# Fitting a nanobody to the helices of a RelE/ParE toxin

A lone tyrosine sits on a helix in the binding site of this target, a RelE/ParE family toxin from a type II toxin-antitoxin system of Labrys. Beside it, leucines and a valine form a hydrophobic patch bordered by charged side chains.

Target sequence: MTTRYEIFFRLNARSDLLSIYKHIAKAVAPKTAGSFVLGIEEFCRGLTQFPQRGIVRPGMRPGTRLAFYRRQVTISYFIDEENKRIVILEILGKGRDFEAALGIKNKNG

Starting nanobody: EVQLVESGGGVVQPGGSLRLSCVASRIDLSNSWMAWYRQTPGNQRDWLATIFDPDTAYYADSVKGRFTVSRDNAKNTVYLQMNSLRPEDTALYYCRDRLLSYWGQGTLVTVSS

The predicted pose of the binder on its target:
Amino acid sequence: MTTRYEIFFRLNARSDLLSIYKHIAKAVAPKTAGSFVLGIEEFCRGLTQFPQRGIVRPGMRPGTRLAFYRRQVTISYFIDEENKRIVILEILGKGRDFEAALGIKNKNG
Amino acid sequence: EVQLVESGGGVVQPGGSLRLSCVASRIDLSNSWMAWYRQTPGNQRDWLATIFDPDTAYYADSVKGRFTVSRDNAKNTVYLQMNSLRPEDTALYYCRDRLLSYWGQGTLVTVSS
């Protein structure tokens, strides 16, 4: 029997993605921002293949795991085995780290 | 509860055009990434287009140049303008917030002679 997980983005995670988009769109360009956040979304959806791969750290809420996209974005999530969902809780990144990660040629531009 | 209602589907000849509409309720489109998908029987839903804001949209290669996504935040509506339609565009078409798990009933587009 094959168990298939669905991805569920909590409201905070959705807001986090929107904030990342707006930050990069302002700092670089909307097209660059769109490509970056689509990459984050695809990475999150890929967690369904190996849900257990995230790191568990002391002090986090029980069951919470961390995954890292491009070393610049921390994704916290939890596996809801009862509903067969991977619940994305937060998506956290830093503004200057995004510029460095994207290799922007025209600083201050 | 989120509701998405797709409309505008119908029967059209090859080379024709249709404009699909997606009216959203309980979703603030200014904070949503809306996308269009289509599905034929027995297959997964195929992504067609995503609109991030009024000036920024992305398209699958299969529809680039023929389809245009747009939105009207005042009417809480997303549109898909489909031109130069082909028989392989025959499918059930859905709109969706990319980050929500909800799928509506869709609107059927049939392209045939």

Every structure and outcome here came from computational prediction, with nothing measured at the bench. Residues are numbered sequentially along each chain, without an antibody numbering scheme.

Initially, that tyrosine, the toxin's Y21, touched the nanobody's W33 in CDR1 and F52 in CDR2, and hydrogen-bonded to its D53. From CDR3, L99 lay against the toxin's F9, R14 and L17, while R98 formed a salt bridge with the toxin's E41. Each mutant was built from, and compared with, the best design so far.

## S32Y, W33F, L99F and S101E

With S32Y, W33F, L99F and S101E, the modelled interaction got much stronger. In CDR1, Y32 reached the toxin's R14, where serine had had no steady partner. F33 kept the toxin's L17, L18 and Y21 but traded V37 for R14. In CDR3, F99 added the toxin's V37 and E41, and E101 settled against its F8.

The nanobody's unchanged D97 also gained a salt bridge to R14. Surrounding that arginine may have helped, though no single mutation could be credited. All four were carried forward.

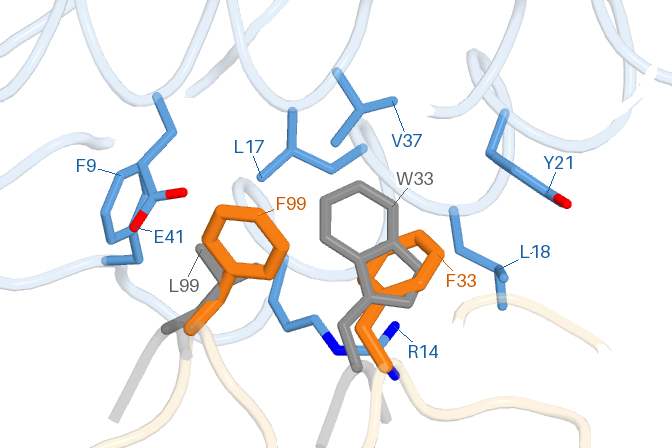
L99F and W33F among the toxin's F9, R14, L17, Y21 and V37, with old side chains gray, new ones orange and target residues blue. The close-ups each come from a single predicted structure, whose polar contacts are dashed; the text follows the consensus of the predictions, so the two can differ.

## F33Y and Y58H

F33Y in CDR1 and Y58H in CDR2 were predicted to impair binding severely. F33 had occupied the hydrophobic patch, while Y58 had hydrogen-bonded to the toxin's backbone at K31 and S35. The mutant could not be placed reliably, so its contacts were unknown. Burying a new hydroxyl among leucines was one possible cost.

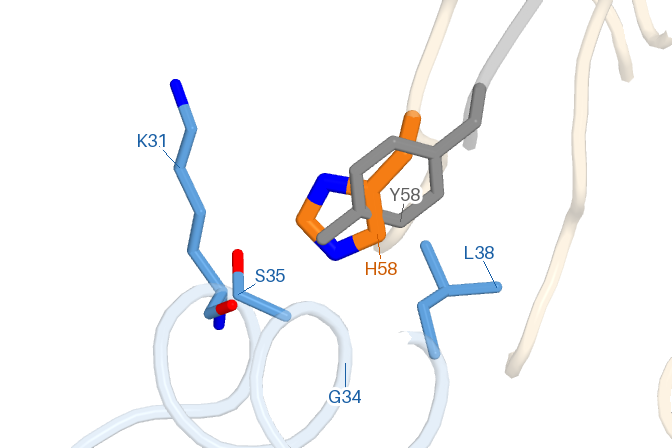
Y58H with the toxin's K31, G34, S35 and L38.

## D53N, Y58I and D97Y

The mutant carrying D53N, Y58I and D97Y came out far behind in the prediction. No trustworthy bound structure emerged. The aspartates had engaged the toxin's Y21 and R14, and both replacements were uncharged, while isoleucine lacked the hydrogen-bonding hydroxyl of Y58. Any of these losses could have mattered.

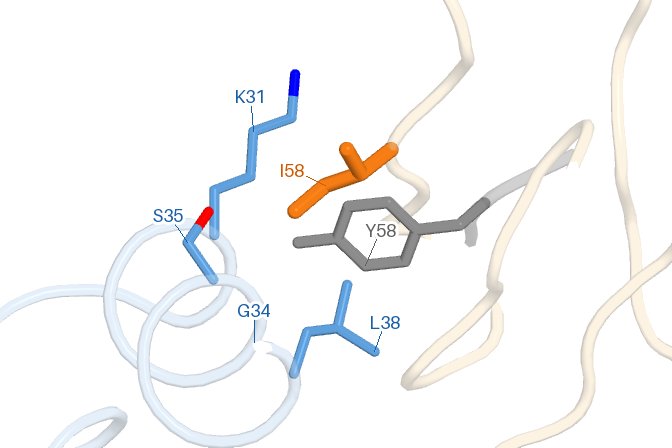
Y58I beside target residues K31, G34, S35 and L38.

## N31P, Y32H and F52W

Predicted affinity decreased sharply with N31P, Y32H and F52W. Previously, N31 had hydrogen-bonded to the toxin's R14 and K22, Y32 had leaned on R14, and F52 had covered the toxin's Y21, G34, V37 and L38. The new arrangement was too uncertain to read. Proline may have distorted CDR1, or tryptophan may have crowded the helix.

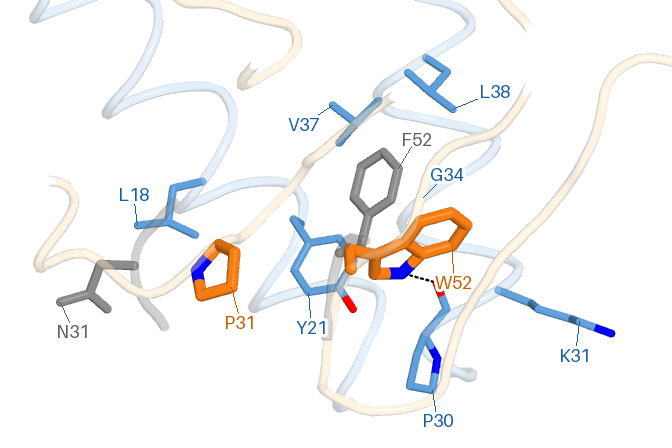
F52W and N31P with the toxin's L18, Y21, G34, V37 and L38.

## Y58K and L100S

Together, Y58K and L100S were predicted to improve binding. In CDR2, K58 still touched the toxin's L38 but gave up the tyrosine's hydrogen bonds. In CDR3, S100 only grazed the toxin's R14, where leucine had rested on both L11 and R14.

Elsewhere, the nanobody's F33 reached the toxin's V37 and its F99 gained a backbone hydrogen bond to R14, while its N31 and Y32 let go of that arginine. These mixed changes did not clearly explain the gain. Both mutations were kept.

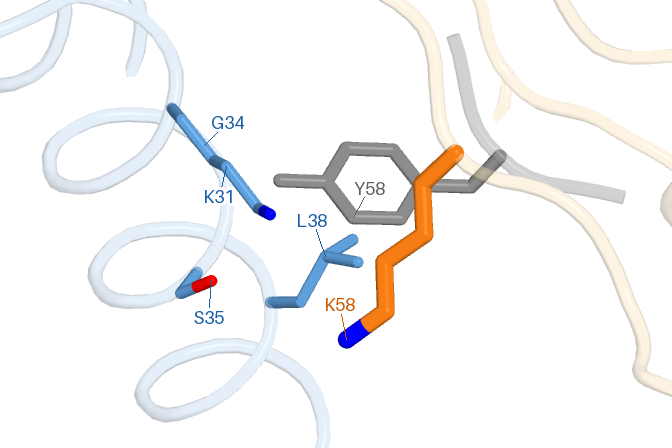
Y58K near the toxin's K31, G34, S35 and L38.

## N31Y, T56Y, K58Y and D97E

The modelled interaction got weaker with N31Y, T56Y, K58Y and D97E. Locally, the changes looked reasonable: Y31 met the toxin's L18, Y56 extended from its P30 to K31, Y58 stayed on its L38, and E97 formed a salt bridge with its R14. However, the nanobody's R98 lost its packing against L38 and E41, and F99 lost its backbone hydrogen bond. Disturbing CDR3 may have outweighed the additions.

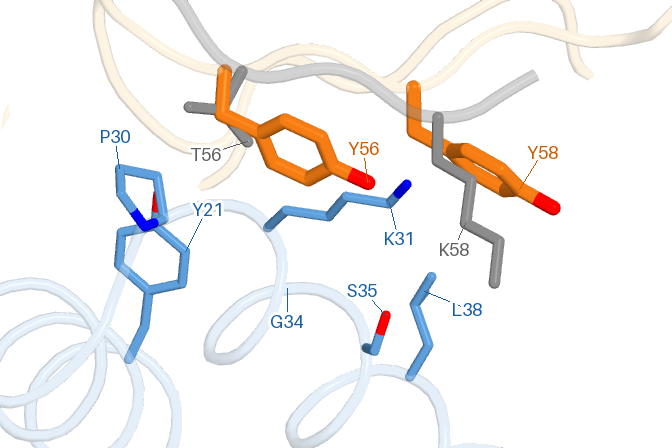
T56Y and K58Y with target residues P30, K31, S35 and L38.

## N31D, R98L and F99L

Predicted affinity increased with N31D, R98L and F99L. In CDR3, L98 gave up the salt bridge to the toxin's E41 but still lay against L38 and E41, with its backbone hydrogen bond to the toxin's R45 intact. The restored L99 kept the toxin's F9, R14, L17 and E41 but lost V37 and the backbone bond to R14. D31, like asparagine, only brushed the toxin's L18.

The nanobody's W47, F52 and K58 gained contacts with the toxin's L38, V37 and S35, respectively, suggesting a closer fit along that helix. This mutant became the best design so far.

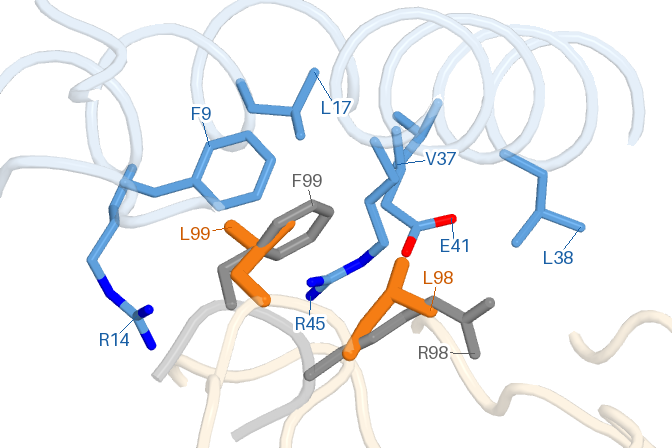
F99L and R98L among the toxin's F9, R14, L17, L38, E41 and R45.

## Y32F, T56R and L98V

Y32F, T56R and L98V were predicted to diminish binding greatly. With no dependable model of the complex, the cause stayed open. Arginine brought positive charge to where T56 had touched the toxin's P30 and K31, and the shorter valine may have missed its L38 and E41. Phenylalanine also removed the hydroxyl from a ring that had rested on the toxin's R14.

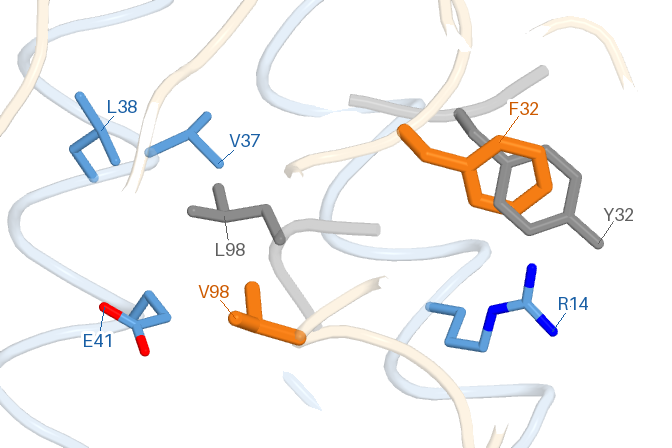
L98V and Y32F with the toxin's R14, V37, L38 and E41.

## F33Y, T56V and E101D

Combining F33Y, T56V and E101D left the design far behind in the prediction. The original residues had touched the toxin's hydrophobic patch, P30 and K31, and F8, respectively, but their replacements could not be located with confidence. F33Y had again accompanied a steep drop, hinting that the patch disfavored a hydroxyl, although it was never tested alone.

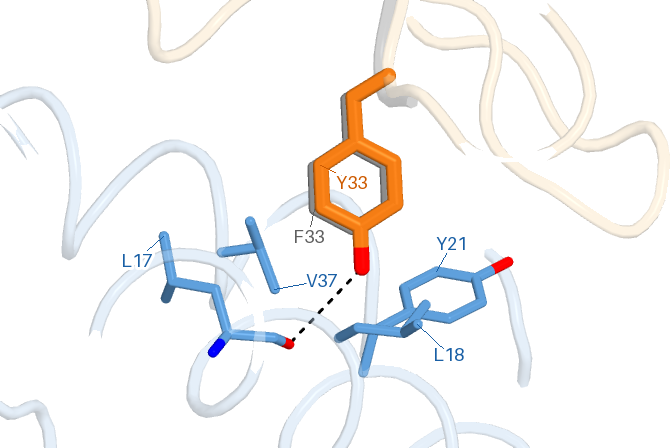
F33Y beside target residues L17, L18, Y21 and V37.

## F52L, D53N and R96L

F52L, D53N and R96L made the modelled interaction much weaker. Removing R96 from beside the toxin's R45 should have eased a charge repulsion, yet no convincing complex formed. The mutant had also lost an aromatic ring and a carboxylate next to the toxin's Y21, which may have cost more.

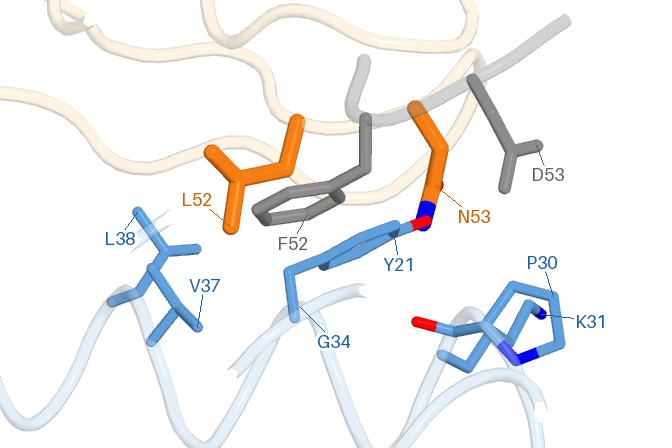
F52L and D53N with the toxin's Y21, G34, V37 and L38.

## D31Y, F33M and T50S

Predicted affinity decreased steeply after D31Y, F33M and T50S. The nanobody shifted: M33 left the toxin's L18 and Y21 for L38 and E41, retaining V37. S50 only skimmed L38, where threonine had packed, and Y31 hardly reached the toxin's R14.

The nanobody's framework residues Q44 and R45 found the toxin's R4 and E6, while CDR2 lost contact with its P30 and G34. The ring at position 33 may have helped hold the original orientation.

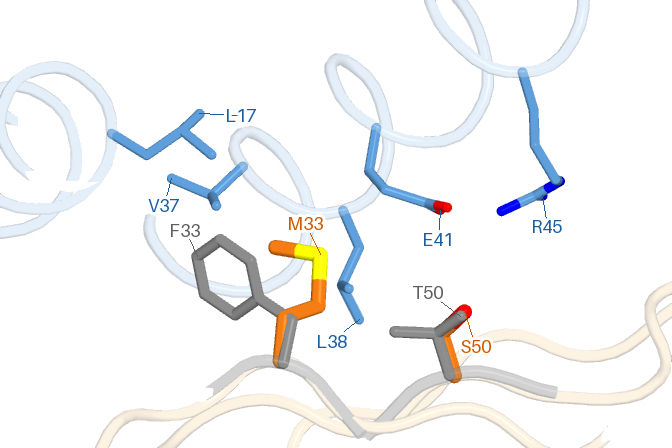
F33M and T50S near the toxin's V37, L38, E41 and R45, with the old binder overlaid on the new pose.

## T50Y, K58D and E101T

T50Y, K58D and E101T were predicted to impair binding heavily. Y50 found no steady partner, D58 lost lysine's hydrogen bond to the toxin's S35, and T101 slipped off its F8. Nanobody positions 47, 50 and 58 all stopped packing against the toxin's L38, so uncovering that leucine was a plausible contributor.

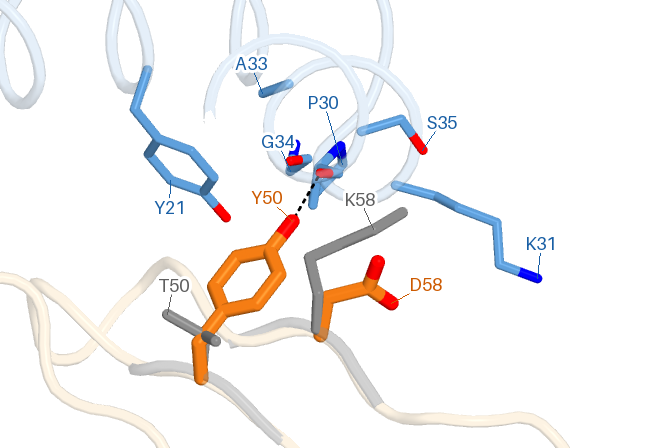
K58D and T50Y near the toxin's K31, G34 and S35, with the old binder superimposed on the new pose.

## D97L and L99F

The CDR3 pair D97L and L99F came out far behind in the prediction. L97 lost the salt bridge to the toxin's R14. F99 added the toxin's V37 and the nanobody's R96 paired with E41, but the nanobody's W47 and L98 left L38, and its F52 left V37. Since F99 had featured in earlier improved designs, the missing aspartate seemed the likelier cause.

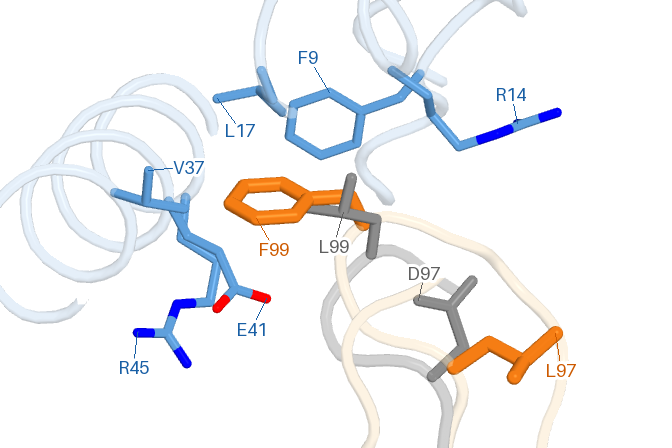
L99F and D97L among target residues F9, R14, L17, V37 and E41.

## D53E, T56R and D97M

With D53E, T56R and D97M, the modelled interaction got far weaker. The nanobody's placement was unreliable, leaving only chemistry to reason from. Methionine could not replace the salt bridge to the toxin's R14, arginine risked repelling its K31, and glutamate lengthened the side chain that had bonded to its Y21.

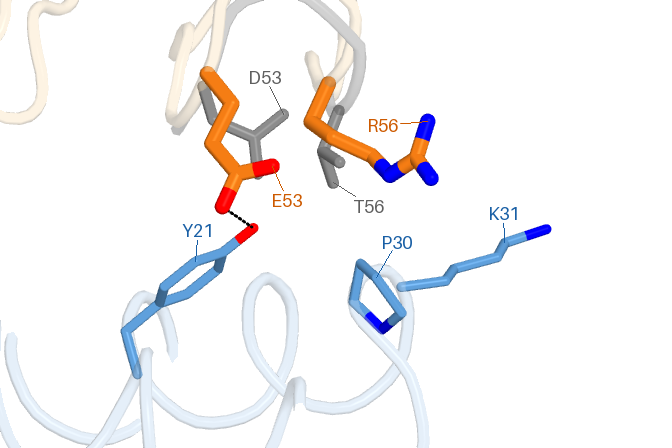
T56R and D53E with the toxin's Y21, P30 and K31.

## D31Q, Y32A, D53E and E101D

D31Q, Y32A, D53E and E101D were predicted to diminish binding. E53 kept the hydrogen bond to the toxin's Y21 and also pressed against it, and Q31 made fuller contact with the toxin's L18. However, A32 lost the toxin's R14 and D101 lost its F8. Shortening those side chains may have cost more than the others gained.

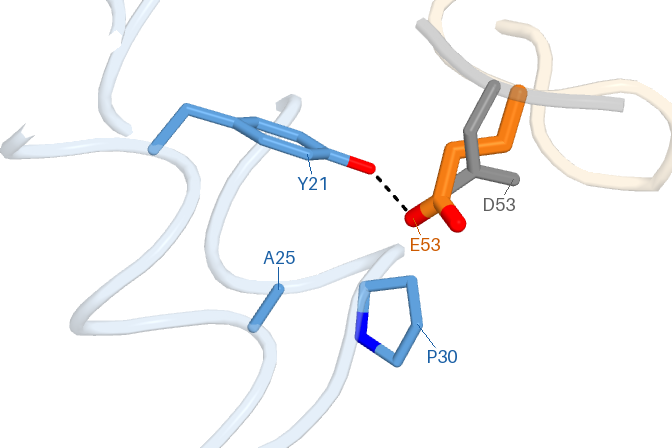
D53E beside the toxin's Y21, A25 and P30.

## D53V and D97Q

Predicted affinity decreased greatly with D53V and D97Q. V53 hydrogen-bonded to the toxin's Y21 only through backbone, and neutral Q97 lost the salt bridge to its R14. The nanobody's L98 and S100 also lost their backbone bonds to the toxin's R45, and L98 left its L38, suggesting that CDR3 had loosened.

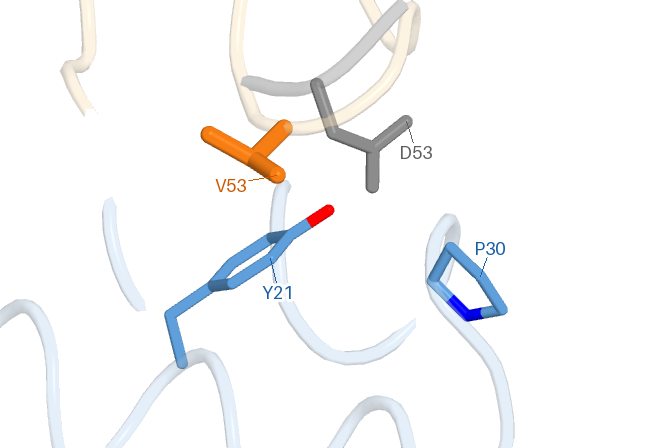
D53V with target residues Y21 and P30.

## What this toxin wants from a binder

The best design overall emerged from the N31D, R98L and F99L mutant and came out far ahead of the start in the prediction. It carried N31D, S32Y, W33F, Y58K, R98L, L100S and S101E, with position 99 back at leucine.

Final nanobody: EVQLVESGGGVVQPGGSLRLSCVASRIDLSDYFMAWYRQTPGNQRDWLATIFDPDTAKYADSVKGRFTVSRDNAKNTVYLQMNSLRPEDTALYYCRDLLSEYWGQGTLVTVSS

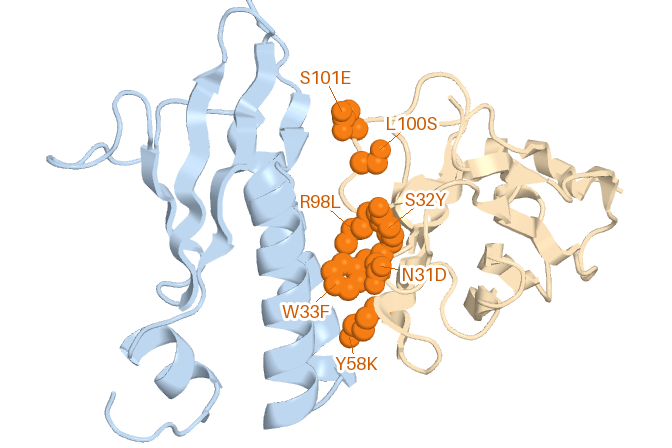
The whole final complex, with the target pale blue, the binder pale orange and side chains that differ from the start as orange spheres.

Because mutations always came in groups, preferences at single positions remain inferences. The predictions favored a hydrophobic center: phenylalanines at nanobody positions 33 and 52 around the toxin's Y21 and V37, and leucine or, in some backgrounds, phenylalanine at 99 against its F9 and L17. They also favored covering the toxin's L38 with the nanobody's W47, T50, K58 and L98.

Around that center, they favored aspartate at 53 for the toxin's Y21, aspartate at 97 and tyrosine at 32 for its R14, threonine at 56 beside its P30 and K31, and glutamate at 101 against its F8.

The combinations to avoid, as predicted, were those that neutralized the nanobody's D53 or D97, replaced its F33 or F52, shortened its E101, or put bulky side chains at positions 50 or 56.